Side-chain replacements in a minibinder against a bacterial proline-tRNA ligase domain protein

The target was a bacterial proline-tRNA ligase class II C-terminal domain-containing protein.

Target sequence: MLASIQKALYERALNFRTRNTSDPRNYEEFKSCVEKGFAYSFWCGSAECEKNIKEETKATLRNIPLDQPSEKGNCIYCGRAADKRAYFARAY

Starting binder: GGMSKEELIDYLMYIVENMSMEEFVKDKDSLLDFLYNKLKSFLGDDNKILEEKFKEFKKIALDMAEAYKNGYKISHSDFILLFDWFLMQIFN

A model of the two together, with the target as the first chain:
Amino acid sequence: MLASIQKALYERALNFRTRNTSDPRNYEEFKSCVEKGFAYSFWCGSAECEKNIKEETKATLRNIPLDQPSEKGNCIYCGRAADKRAYFARAY
Amino acid sequence: GGMSKEELIDYLMYIVENMSMEEFVKDKDSLLDFLYNKLKSFLGDDNKILEEKFKEFKKIALDMAEAYKNGYKISHSDFILLFDWFLMQIFN
Repeated sequence: MLASIQKALYERALNFRTRNTSDPRNYEEFKSCVEKGFAYSFWCGSAECEKNIKEETKATLRNIPLDQPSEKGNCIYCGRAADKRAYFARAY
Repeated sequence: GGMSKEELIDYLMYIVENMSMEEFVKDKDSLLDFLYNKLKSFLGDDNKILEEKFKEFKKIALDMAEAYKNGYKISHSDFILLFDWFLMQIFN
């Protein structure tokens, strides 16, 4: 009973993130996602990719969580290997 | 002159980014009052969007504090994302 209530409070606390965050599979989807909320996407760490994303979509890198998943992927912009996921969103 | 929108946002984000989850949980009421009063001062006393969205933000922030105290994995990044999302709602 108590553990179930505590878990429900936890899930409620993160519901805003779930509702407003997308995991786009490619840059075209990424562009759509950042018009509506956060895109949680792989990034190669390149300032050039970050700059190009900002110029093309107005989205900026908002947060790189310290707790990174072990999975690897490809940078949402350039396709190079990436091991960091970051949150992107358009400016206010 | 007074503080611009961008300067206010940078200032509030700096405060939130430099606060640990432990500090947030300890000082949550004072922090939330401070954030509200700064935004109210900038946006005006009768801003219905601010009132509605801050109420929602505060509720979720308190849920995060409770979940953190209960041992659930709530990170500083989660709170930063919450505040960022809230700012997007009132300045979009």

All structures and binding outcomes here were computed, and none was checked by experiment.

The first mutant combined S77L and D84K in helix 4. Ser77 had hydrogen-bonded to target Asn63, while Asp84 had formed a salt bridge with target Arg62 and a hydrogen bond to target Tyr92. The pair rendered the binder far less sticky in the prediction. No reliable binding mode emerged, plausibly because leucine lacked the hydroxyl and lysine faced a like charge. The starting design remained the template, the best design so far and the basis for the next mutant.

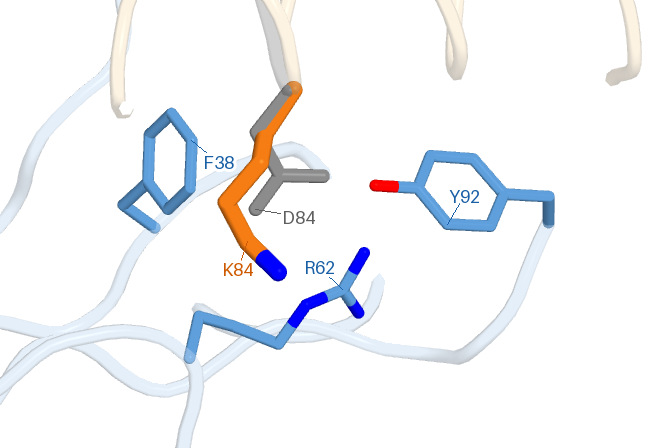
D84K overlaid on the template's pose near target Phe38, Arg62 and Tyr92, with the old side chain gray, the new one orange and target residues blue. Here and below, any dashes link polar atoms that lie close in one sampled model; the text counts only contacts that most of the models share.

Next came I9L in helix 1 and M64F in helix 3, where the old residues had touched target Tyr92 and Phe16, respectively. Predicted binding was down. Leu9 kept its contact and Phe64 added target Ala13 and Leu14, so the contacts did not explain the decline.

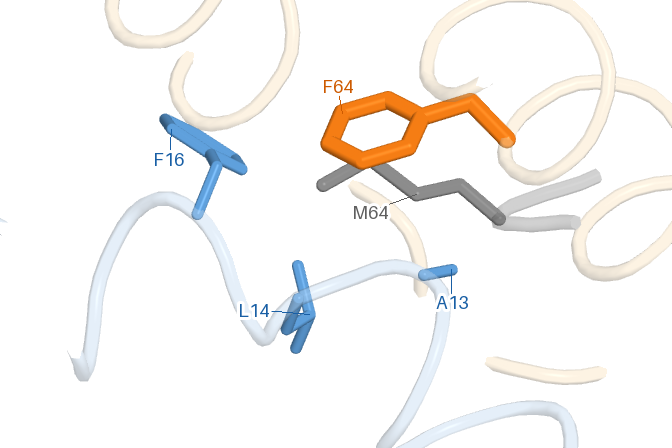
M64F beside target Ala13, Leu14 and Phe16.

I80H, L82Y and D84M all fell in helix 4. Ile80 had grazed target Asn63, Leu82 had rested against target Phe16, and Asp84 had paired with target Arg62. The computed effect on binding was strongly unfavorable. The binder could not be placed with confidence. Losing the salt bridge may have contributed, as may the two larger, more polar rings.

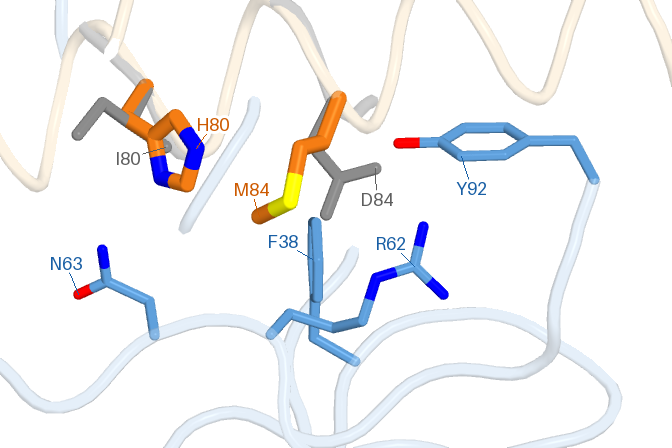
D84M and I80H overlaid on the template's pose near target Phe38, Arg62, Asn63 and Tyr92.

In helix 3, D63E and A67Y replaced an aspartate salt-bridged to target Arg12 and an alanine lying against target Tyr10. This mutant was predicted to bind worse. Tyr67 added target Leu9, but Glu63 lost the bridge, and binder Tyr72 traded its hydrogen bond to the backbone of target Lys7 for one to target Gln6. The added bulk may have shifted the nearby loop.

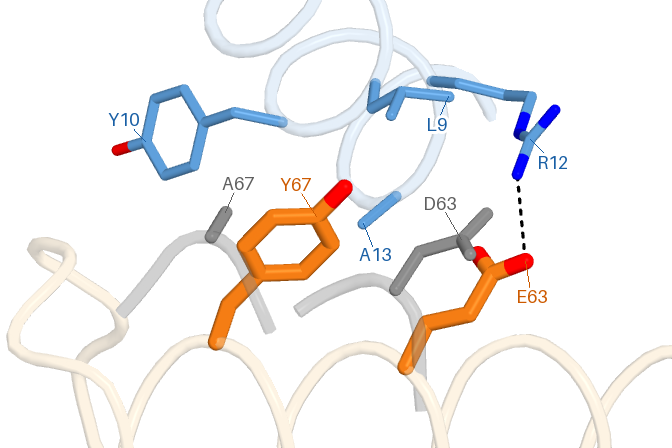
A67Y and D63E with target Leu9, Tyr10, Arg12 and Ala13.

Another mutant carried M13V, D63Q and M64K. Met13 in helix 1 had brushed target Tyr92, while Asp63 and Met64 had engaged target Arg12 and Phe16. The replacements made for a far worse predicted binder. No dependable complex was found, perhaps because removing an acid and adding a lysine suited neither the arginine nor the hydrophobic surface beside it.

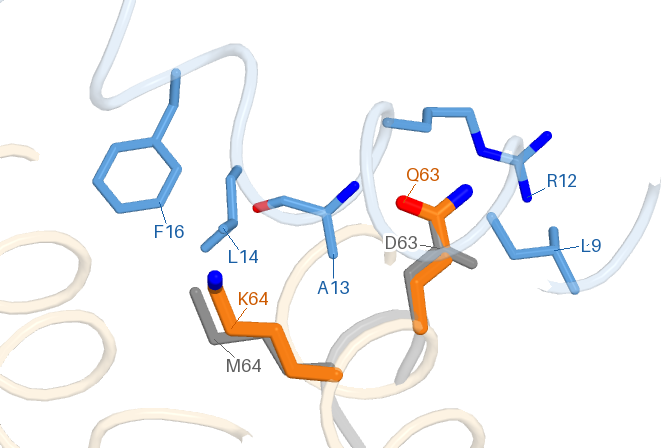
D63Q and M64K overlaid on the template's pose near target Arg12, Ala13 and Phe16.

A67M and W85M changed the alanine facing target Tyr10 and the helix 4 tryptophan spanning target Phe16, Asn20 and Phe38. They left the modelled binder much less sticky. Both methionines reached additional residues, but binder Met64 lost target Phe16 and binder Tyr72 lost its hydrogen bond. Flexible chains may have been poor substitutes for a compact methyl group and a broad, rigid ring.

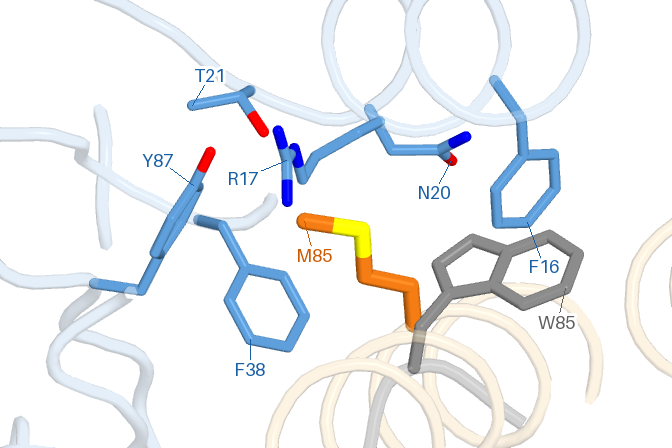
W85M among target Phe16, Arg17, Asn20, Phe38 and Tyr87.

D63E returned alongside L81M in helix 4. Asp63 had bridged to target Arg12, and Leu81 had nestled among target Phe16, Phe38 and Tyr87. Computed binding went down. Glu63 kept the bridge this time, though not the contact with target Ala13. Met81 reached further, while binder Asp84 lost target Phe38, suggesting that the longer chains disturbed the fit.

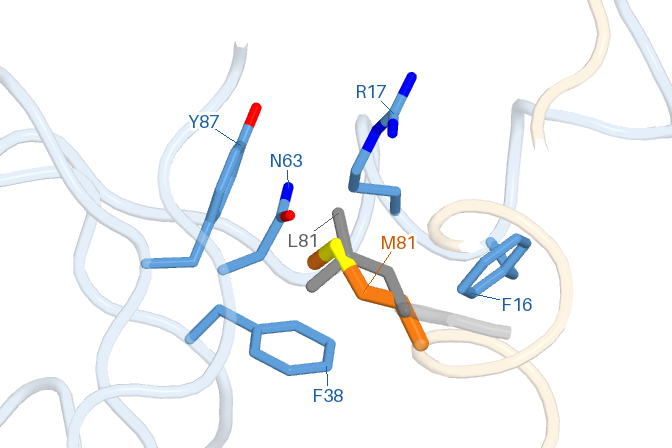
L81M with target Phe16, Arg17, Phe38, Asn63 and Tyr87.

E66M and L82F replaced a helix 3 glutamate that had skimmed target Leu9 and the leucine against target Phe16. The predicted effect was unfavorable. Met66 made no lasting contact. Phe82 still met target Phe16, but binder Ile60 no longer did, so the larger ring may have crowded out a neighbor.

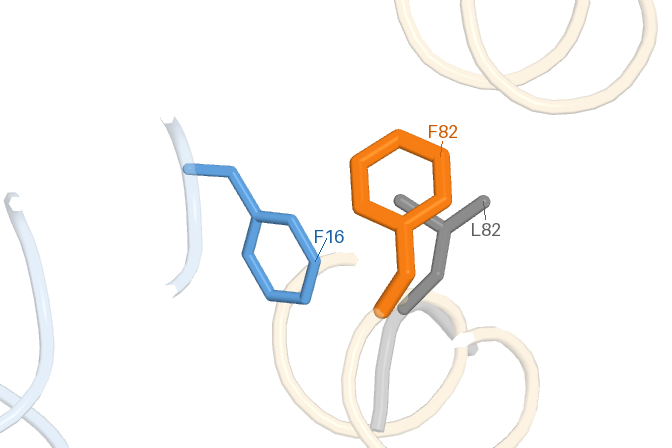
L82F beside target Phe16.

E17K and K73P followed. Glu17 in helix 1 had no steady partner, whereas Lys73, in the loop before helix 4, had formed a salt bridge with target Asp67. The mutant was predicted to bind better and became the template. Pro73 gave up the bridge and leaned on target Tyr10, Lys17 grazed target Arg62, and binder Asp63 and Glu66 settled against target Leu9. Proline may have steadied the loop, although neither replacement was tested alone.

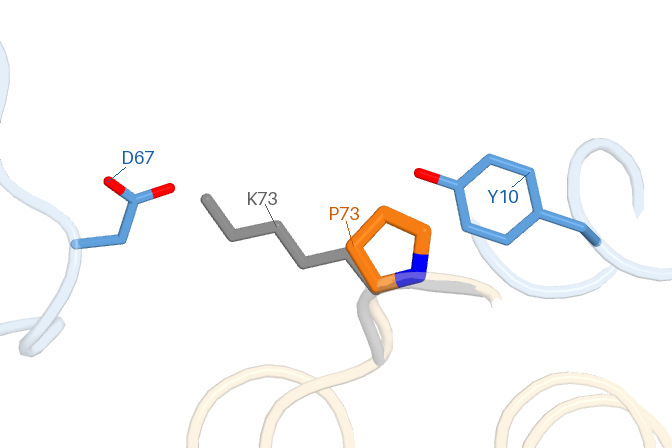
K73P with target Tyr10 and Asp67.

E51D, I60L and D63S were then made in helix 3. Glu51 had no regular contact, Ile60 had touched target Ala13 and Phe16, and Asp63 had met target Leu9, Arg12 and Ala13. Together they made for a worse binder in the prediction and were set aside. Asp51 found no partner, Leu60 moved to target Arg12, and Ser63 hydrogen-bonded to that arginine. The lost packing and salt bridge may have gone uncompensated in this combination.

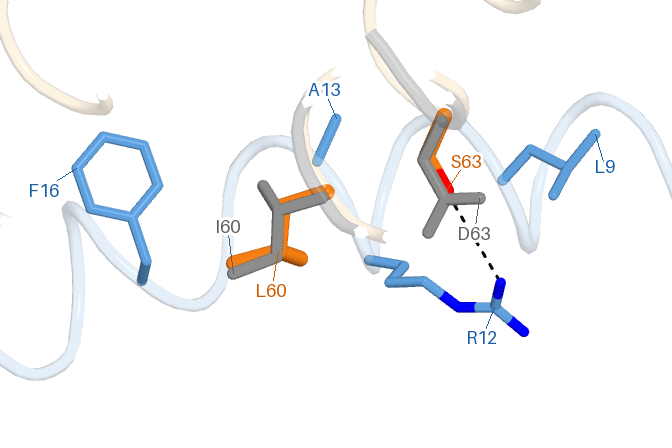
D63S and I60L with target Leu9, Arg12, Ala13 and Phe16.

I60L and D63S were also tried with L82A, which shortened the leucine facing target Phe16. This set rendered the modelled binder stickier and was carried forward. Leu60 now touched both target Arg12 and Phe16, Ser63 combined its hydrogen bond with packing against target Leu9, and Ala82 still reached target Phe16. Binder Lys17 gained a hydrogen bond to the backbone of target Arg62, and binder Ile80 closed on target Asn63. Alanine may have let the helices settle, but this mutant also lacked E51D, so the cause was not isolated.

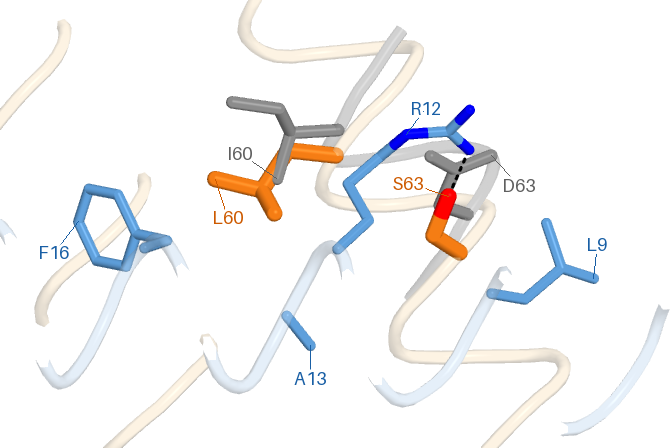
D63S and I60L beside target Leu9, Arg12, Ala13 and Phe16.

D29K and K38E reversed two charges in helix 2, neither in steady contact with the target. Predicted binding was up, and this mutant became the template. The new residues also stayed off the interface, and the only contact gained was binder Asp84 packing against target Tyr92, too little to explain the result.

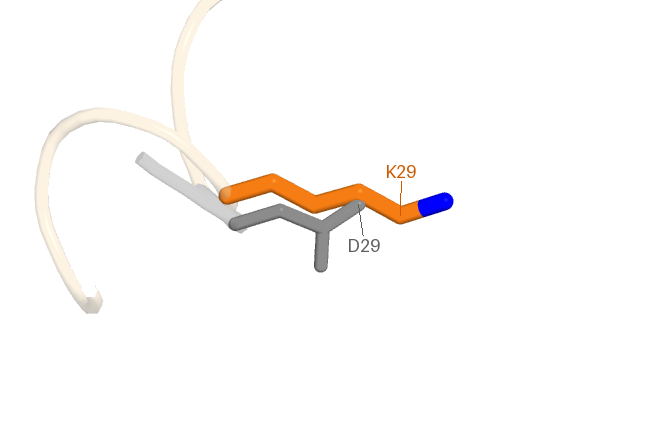
D29K, with no target residue close enough to draw.

M13G, S77K and L81I replaced residues that had, respectively, brushed target Tyr92, hydrogen-bonded to target Asn63, and pressed against target Phe38 and Tyr87. The computed verdict was strongly unfavorable. No trustworthy pose resulted. Glycine could have weakened helix 1, lysine may have been too long for the serine's site, and isoleucine may have fitted poorly.

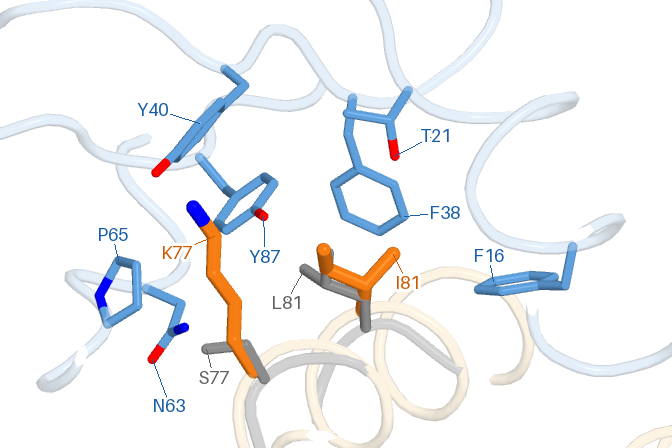
L81I and S77K overlaid on the template's pose near target Phe38, Asn63, Pro65 and Tyr87.

I49L changed a helix 3 residue with no steady target contact, and W85Y changed the ring lying across target Phe16, Asn20 and Phe38. The mutant was predicted to bind about as well, and the template stayed. Tyr85 kept the same partners, suggesting that another aromatic ring could serve here.

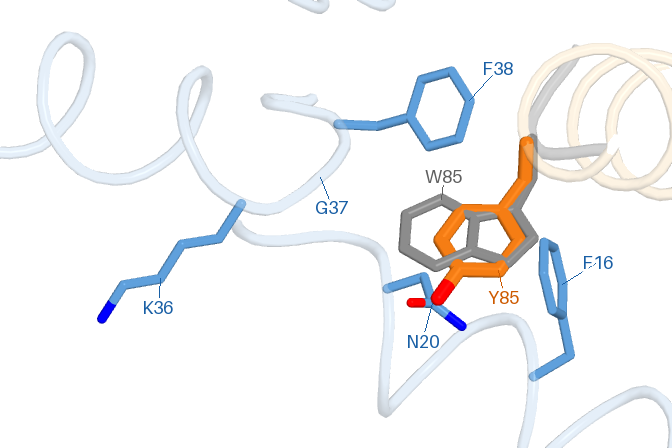
W85Y with target Phe16, Asn20 and Phe38.

I9R, Y72F and L87K came together. Ile9 and helix 4's Leu87 had both touched target Tyr92, while loop residue Tyr72 had touched target Gln6 and Tyr10. They made for a much worse predicted binder. Arg9 and Phe72 kept their partners, but Lys87 scarcely reached target Tyr92, and binder Trp85 lost target Asn20 and Phe38. Charged side chains probably suited the surroundings of target Tyr92 poorly, though Y72F could not be ruled out.

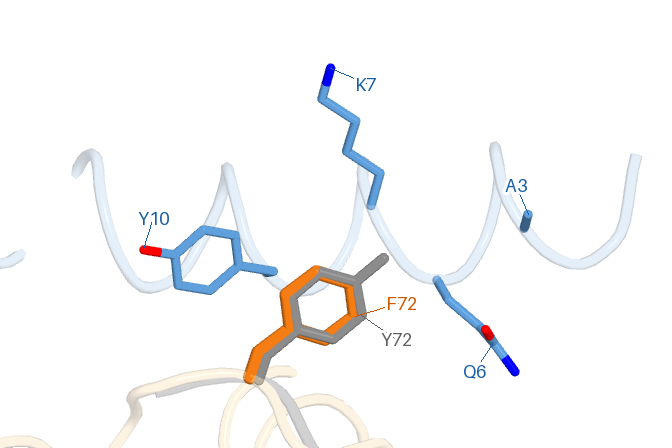
Y72F with target Ala3, Gln6, Lys7 and Tyr10.

Y72F was also combined with I80T and L81I. Tyr72 had lain against target Gln6 and Tyr10, Ile80 against target Asn63, and Leu81 against target Phe38 and Tyr87. The modelled binder became far less sticky. Phe72 and Ile81 retained those contacts, Thr80 only grazed its partner, and binder Ile74 lost target Ala13. These modest shifts did not account for so large a drop, although every mutant containing Y72F or L81I fared badly.

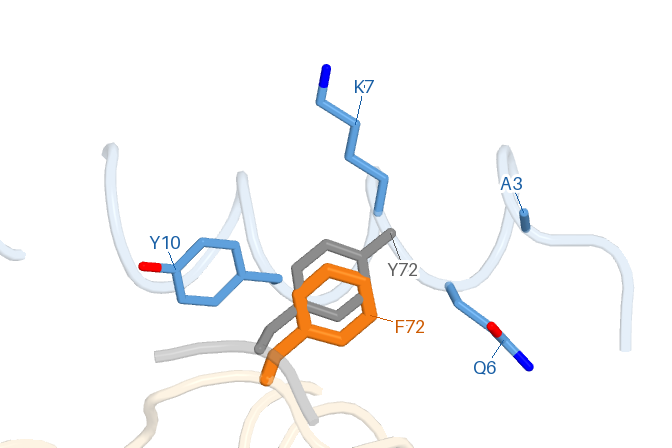
Y72F beside target Ala3, Gln6, Lys7 and Tyr10.

The best design overall carried E17K, D29K, K38E, I60L, D63S, K73P and L82A. It was predicted to bind far better than the starting design, with a confidently modelled interface.

Final binder: GGMSKEELIDYLMYIVKNMSMEEFVKDKKSLLDFLYNELKSFLGDDNKILEEKFKEFKKLALSMAEAYKNGYPISHSDFILAFDWFLMQIFN

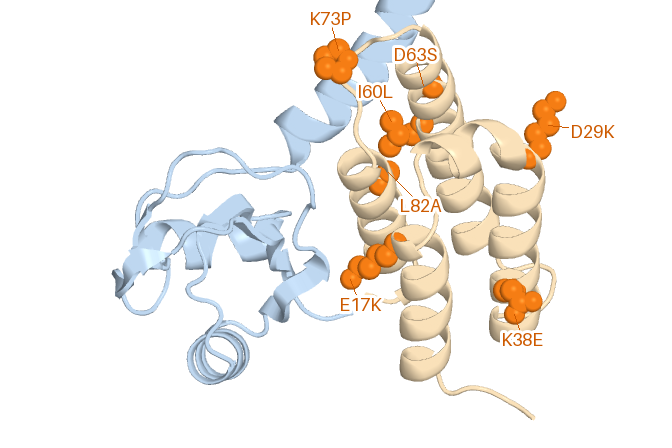
The final complex, with the target pale blue, the binder pale orange and side chains that differ from the start as orange spheres.

The predictions favored a binder whose helix 4 covered target Phe16, Phe38, Tyr87 and Tyr92 with leucine at 81, a small residue at 82, an aromatic ring at 85, and hydrophobic Leu87 and Met88, assisted by Ile9. Polar anchors accompanied this packing: binder Ser77, Asp78 and Asp84 paired with target Asn63, Arg17 and Arg62, respectively, although Asp78 and Met88 were never varied. Along the target helix bearing Tyr10 and Arg12, the favored binder combination was Leu60, Ser63, Met64 and Ala67, followed by Tyr72 and Pro73 in the loop.

The predictions disfavored mutants that removed the binder's Ser77 or Asp84, put positive charge at hydrophobic positions 9, 64 or 87, or enlarged positions 67 or 82. Because replacements always came in groups, these preferences were firmest for whole combinations, and a side chain that reached more target residues was no guarantee of better predicted binding.